# Reading a minibinder's interface with a DjlA-domain protein, change by change

The starting design is a helical minibinder of 94 residues. Its target is a co-chaperone DjlA N-terminal domain-containing protein from Clostridium bornimense.

Target sequence: MFLKELNKDEAIAFTNLMSEFVLADEEVGKGEEALMERLYNEIGFPEEELVAVSFEDAINTIKSSSDRIKNIVYFELIKIGLADGEYNLDEVEFLQALGDNLEIARSKRIAFSNYYYKYSDVNVEESEEARKEVEDIINN

Starting binder sequence: MSKEFKESIEEIIEFIDEYGKEYNPEFKENAEKVLKKIKNGPTTITPGEESILADLYFIALDEYDEEEIAEPLKEFYEEIKEKNKKKKEEDEEE

The binder's helix 3 runs across the target from Leu82 and Val92 to Arg106, Ile110 and Ser113. Helix 2 lies along the target's Ile110, Asn114 and Tyr117, while helix 4 reaches its Leu89 and Glu86. All structures and binding outcomes here are computed, and none has been measured.

Each round alters the binder and compares it with the baseline, the best design up to that point.

## p.Tyr77His

What does p.Tyr77His do in helix 4? Predicted binding stays level, and the baseline stands. Histidine rests against the target's Leu89 as tyrosine does, suggesting that either ring can cover this leucine.

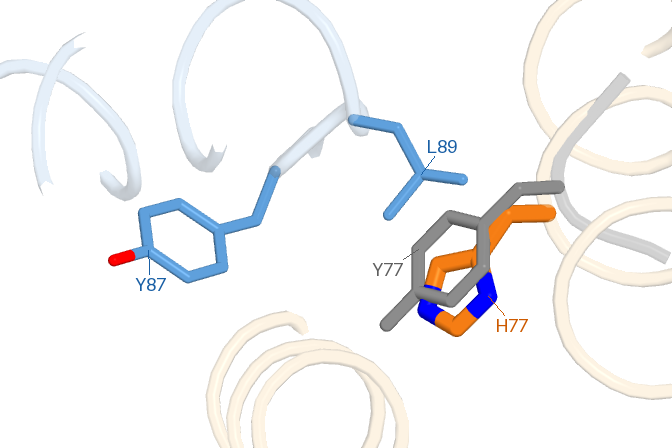
The p.Tyr77His change beside target Tyr87 and Leu89, with the old side chain gray, the new one orange and target residues blue. Here and below, any dashes link polar atoms that lie close in one sampled model; the text counts only contacts that most of the models share.

## p.Glu32Arg and p.Asp62Lys

How do p.Glu32Arg in helix 2 and p.Asp62Lys in helix 3 fare? The prediction hardly moves, so neither is kept. Position 32 makes no lasting target contact in either form. Asp62 only grazes the target's Arg106, and the lysine finds no steady partner.

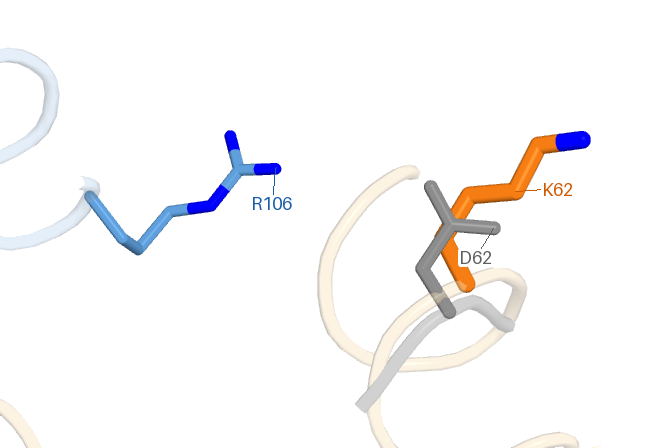
The p.Asp62Lys change near target Arg106.

## p.Ile52Tyr

What follows from p.Ile52Tyr in helix 3? It comes out behind in the prediction and is dropped. Isoleucine sits against the target's Ser113 and Tyr117, and tyrosine adds a hydrogen bond to Asn114. However, the binder's Glu26 and Asn30 lose their contact and hydrogen bond, respectively, with that asparagine, and its Asn24 leaves target Ile110. The larger ring probably displaces its neighbours.

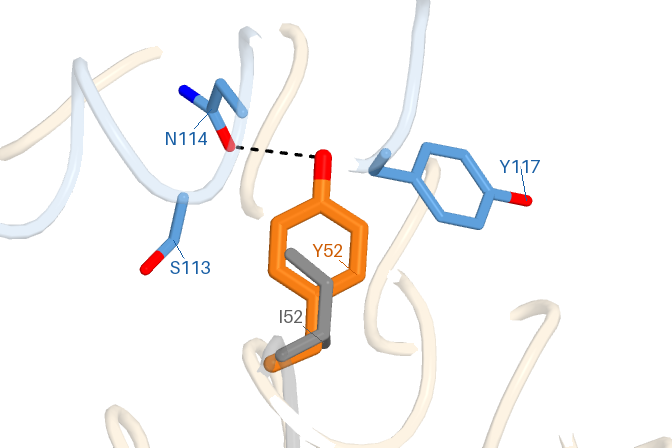
The p.Ile52Tyr change with target Ser113, Asn114 and Tyr117.

## p.Lys85Arg

Does p.Lys85Arg in helix 4 matter? Predicted affinity is about the same, and lysine stays. Both side chains are positive, and neither engages the target steadily.

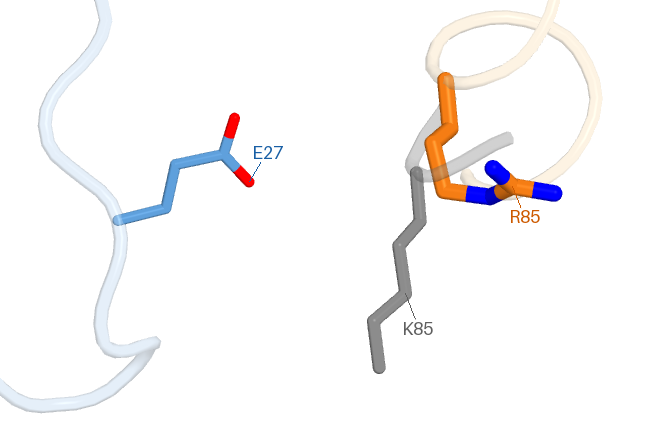
The p.Lys85Arg change with target Glu27.

## p.Glu26Lys and p.Lys81Thr

What comes of p.Glu26Lys in helix 2 with p.Lys81Thr in helix 4? The pair ties with the baseline in the prediction and is set aside. Position 26 loosens its contact with the target's Asn114, while Thr81 meets target Asn88, which Lys81 does not. The binder's Tyr77 and Lys88 also pick up target Val92 and Asp84, respectively, without evident benefit.

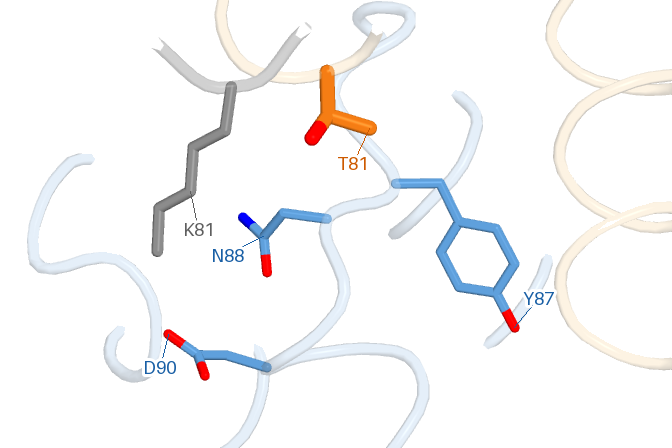
The p.Lys81Thr change near target Tyr87, Asn88 and Asp90.

## p.Ser51Leu and p.Lys74Asn

Where do p.Ser51Leu in helix 3 and p.Lys74Asn in helix 4 leave the design? Predicted binding is essentially unchanged, as is the baseline. Leucine trades serine's hydrogen bond to target Ser113 and contact with Leu82 for nonpolar contact with Ile78 and Tyr87. Asn74 gives up the lysine's contact with target Leu89. These effects may be small, or may cancel.

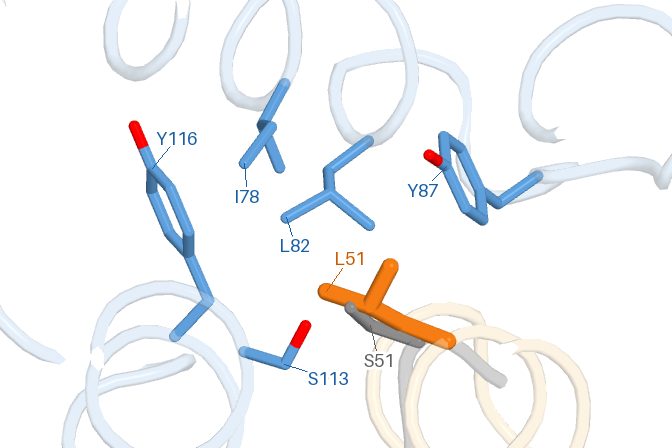
The p.Ser51Leu change among target Ile78, Leu82, Tyr87, Ser113 and Tyr116.

## p.Val34Met and p.Gly48Lys

How does the interface respond to p.Val34Met in helix 2 and p.Gly48Lys in helix 3? The pair brings a large predicted loss and is discarded. In the baseline, Val34 lies against the target's Tyr117, and Gly48 skims Tyr116 and Tyr117. The variant cannot be placed reliably, so its contacts are unknown. Longer side chains may not fit here, though either change could be responsible.

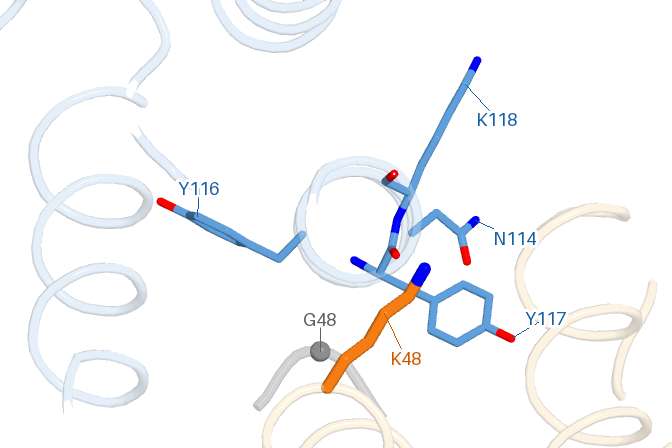
The p.Gly48Lys variant laid onto the earlier pose, with target Asn114, Tyr116, Tyr117 and Lys118.

## p.Glu50Gln

What is the effect of p.Glu50Gln in helix 3? It is predicted to strengthen binding and becomes the baseline. Glutamate only brushes the target's loop from Gly85 to Tyr87. Glutamine hydrogen-bonds to the backbone of Gly85 and Tyr87 and nestles against Glu86 and Tyr87. The likely reason is that an amide can donate hydrogen bonds, which a carboxylate cannot, and brings no negative charge to this acidic loop. Elsewhere, the binder's Asp55 gains a salt bridge to target Arg106, while its Lys88 loses one to target Glu86.

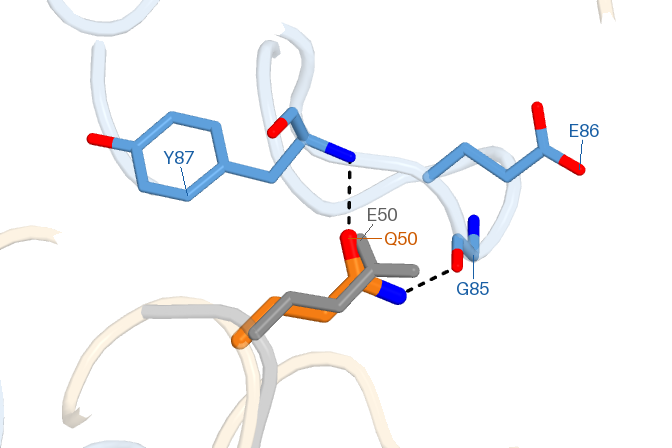
The p.Glu50Gln change beside target Gly85, Glu86 and Tyr87.

## p.Val34Trp and p.Ile52Glu

What happens with p.Val34Trp in helix 2 and p.Ile52Glu in helix 3? They are expected to reduce affinity sharply, and neither is retained. Both original residues touch the target's Tyr117, and the variant has no dependable modelled position. Bulk at 34 or charge at 52 could spoil this snug nonpolar patch, but the round cannot separate them.

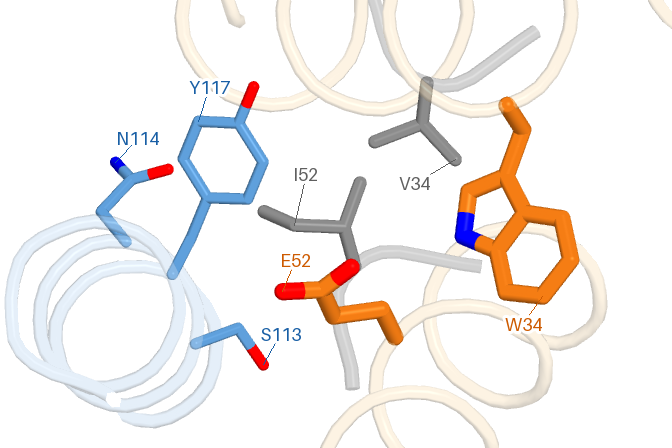
The p.Ile52Glu and p.Val34Trp variant laid onto the earlier pose, with target Ser113, Asn114 and Tyr117.

## p.Glu26Asn and p.Ser51Asn

How do p.Glu26Asn in helix 2 and p.Ser51Asn in helix 3 compare with the baseline? They come out behind in the prediction and go no further. Asn26 has only a faint contact with the target's Asn114. Asn51 still hydrogen-bonds to target Ser113 but shifts from Leu82 to Tyr87, and the binder's Gln50 loses its bonds to the loop backbone. Disturbing Gln50 is a plausible cause, although neither change is tested alone.

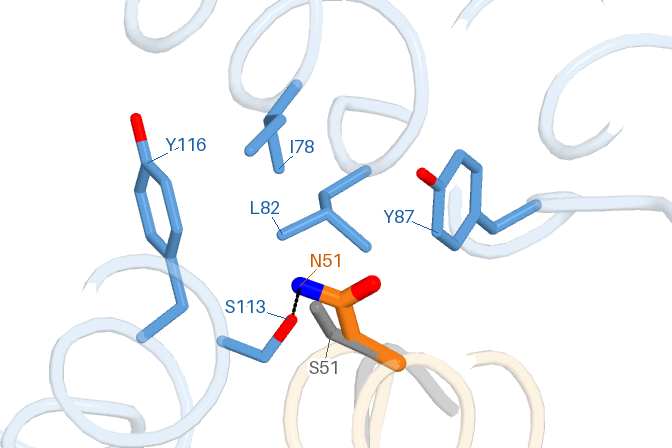
The p.Ser51Asn change among target Ile78, Leu82, Tyr87, Ser113 and Tyr116.

## p.Glu49Leu and p.Asn84His

What results from p.Glu49Leu in helix 3 and p.Asn84His in helix 4? Together they are predicted to weaken binding, so the baseline holds. Leucine, although more hydrophobic, makes less contact with the target's Tyr117 than glutamate does. Histidine keeps asparagine's contact with target Glu86. The binder's Asp55 also loses its salt bridge to target Arg106, but the contacts single out no cause.

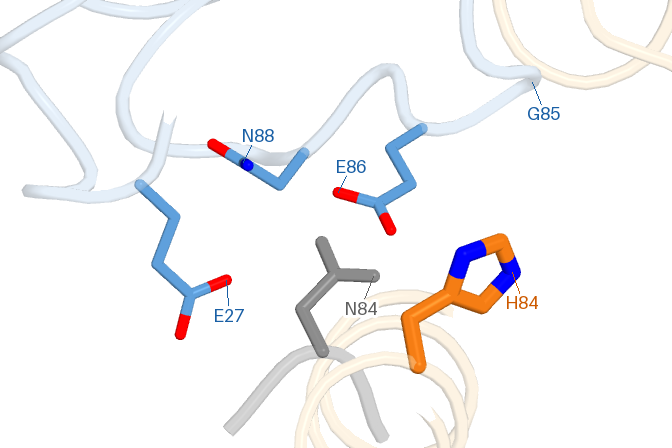
The p.Asn84His change near target Glu27, Gly85, Glu86 and Asn88.

## p.Glu26Ala and p.Gln50Ile

What do p.Glu26Ala in helix 2 and p.Gln50Ile in helix 3 bring? The result is a predicted loss, and both are left out. Alanine scarcely reaches the target's Asn114. Isoleucine still touches target Tyr87, but its side chain cannot make glutamine's hydrogen bonds to the loop. This fits the value of an amide at 50, though Ala26 may contribute.

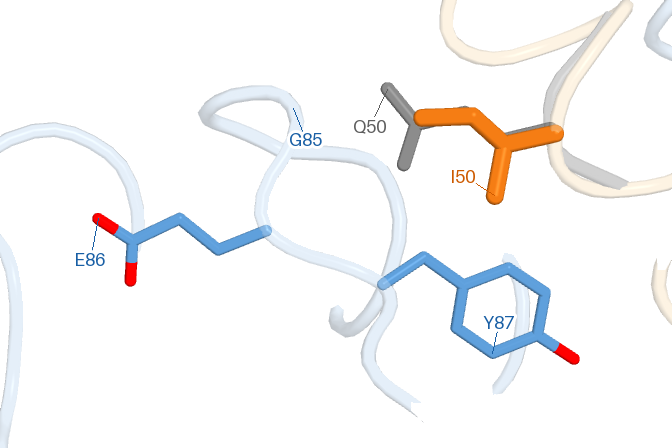
The p.Gln50Ile change beside target Gly85, Glu86 and Tyr87.

## p.Ser51Ala

How does p.Ser51Ala in helix 3 turn out? It draws level in the prediction, and serine remains. Alanine keeps the contacts with the target's Leu82 and Ser113 without hydrogen bonding, so the hydroxyl seems dispensable. The bridge from binder Asp55 to target Arg106 vanishes here too, suggesting that its absence does not by itself explain earlier predicted losses.

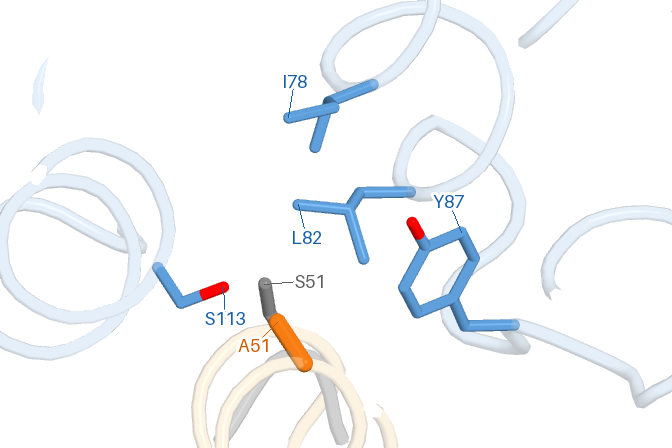
The p.Ser51Ala change among target Ile78, Leu82, Tyr87 and Ser113.

## p.Asp55Gln and p.Phe58Glu

What happens when helix 3 takes p.Asp55Gln and p.Phe58Glu? The pair comes out ahead in the prediction and forms the new baseline. Asp55 has a salt bridge to the target's Arg106 and a hydrogen bond to Ser113. The longer glutamine instead hydrogen-bonds to Arg106 and lies along Arg109, Ile110 and Ser113. Glu58 gives up phenylalanine's contacts with target Val92 and Glu93, keeps Gln96, and forms its own salt bridge to Arg106.

Polar side chains with reach appear to suit this arginine-bearing surface, though the credit cannot be divided. The binder's Asp62 now sits near the target's Asp100, a like charge.

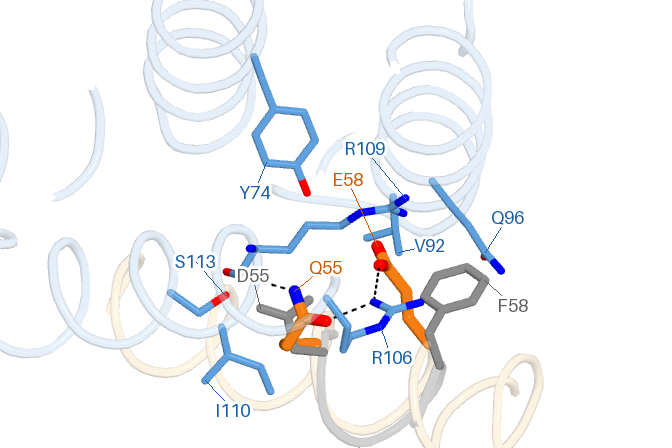
The p.Asp55Gln and p.Phe58Glu changes with target Tyr74, Val92, Gln96, Arg106, Arg109, Ile110 and Ser113.

## p.Tyr23Ile and p.Asp62Lys

How does p.Tyr23Ile in helix 1 fare alongside p.Asp62Lys in helix 3? They yield a predicted gain, and both are carried forward. Ile23 just grazes the target's Ile110, where tyrosine has no steady contact. Lys62 gives up aspartate's salt bridge to target Arg106, but touches Gln96 and turns the repulsion from Asp100 into a salt bridge. Some like charges remain close: binder Lys62 to target Arg109, and binder Glu58 to target Asp100.

The same lysine finds no partner in the second round, so its value may depend on the changes made since. Ile23 could also share the credit.

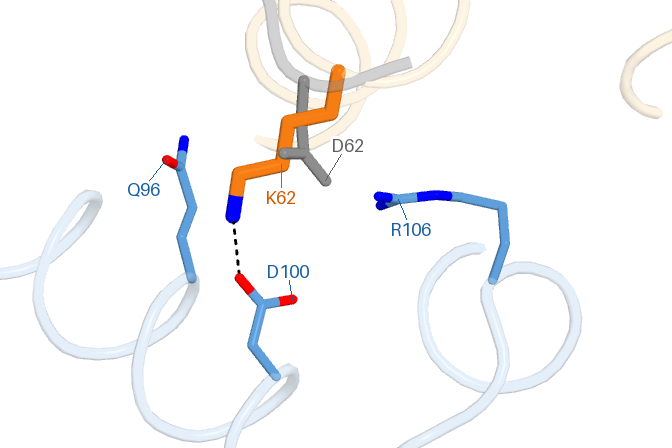
The p.Asp62Lys change with target Gln96, Asp100 and Arg106.

## p.Ile59Asp

What does p.Ile59Asp do in helix 3? It is expected to reduce affinity, so isoleucine stays. Ile59 leans on the target's Arg106 and Ile110. Aspartate forms a salt bridge to Arg106 but abandons Ile110, and the binder's Gln55 loses its hydrogen bond to the arginine. The added charge pair apparently cannot repay the lost nonpolar contact and the disturbance to its neighbours.

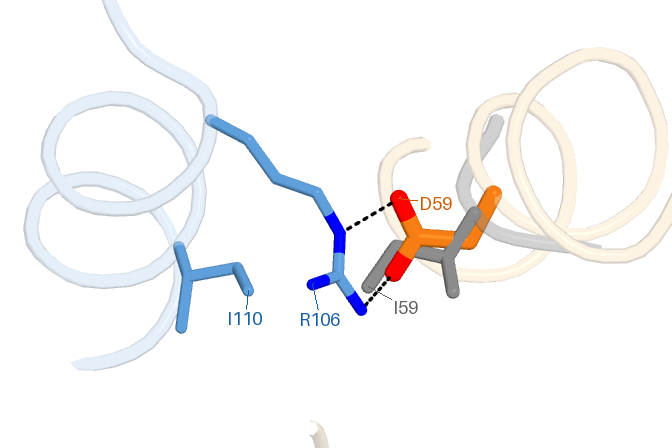
The p.Ile59Asp change with target Arg106 and Ile110.

## The resulting design

The best design carries p.Tyr23Ile, p.Glu50Gln, p.Asp55Gln, p.Phe58Glu and p.Asp62Lys. It comes out far ahead of the start in the prediction, with a confidently modelled interface.

Final binder sequence: MSKEFKESIEEIIEFIDEYGKEINPEFKENAEKVLKKIKNGPTTITPGEQSILAQLYEIALKEYDEEEIAEPLKEFYEEIKEKNKKKKEEDEEE

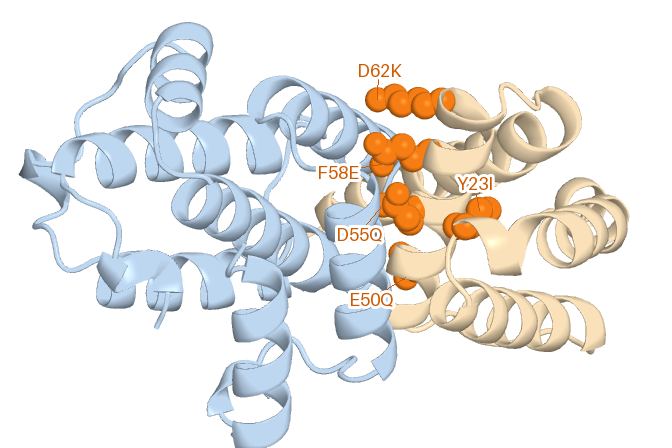
The whole final complex, with the target pale blue, the binder pale orange and side chains that differ from the start as orange spheres.

## What this target wants from a binder

The predictions favor an interface centred on helix 3. At binder position 50, they favor a neutral amide that can bond to the backbone of the target's Gly85 and Tyr87. Serine or alanine serves beside it at 51.

Around the target's Arg106, Arg109 and Asp100, they favor glutamine at 55, glutamate at 58 and lysine at 62, each adopted as part of a paired change. Nonpolar isoleucine is preferred to aspartate at 59, against target Ile110.

At the target's Tyr117, they favor keeping the binder's compact Val34, Gly48 and Ile52, with Asn24 and Asn30 hydrogen-bonding to nearby target Asn114. Helix 4 covers target Leu89, and tyrosine or histidine at 77 does about equally well on the starting design.

The predictions argue against adding bulk or charge at binder positions 34, 48 and 52, and against any new hydrogen bond or salt bridge that displaces the contacts around it.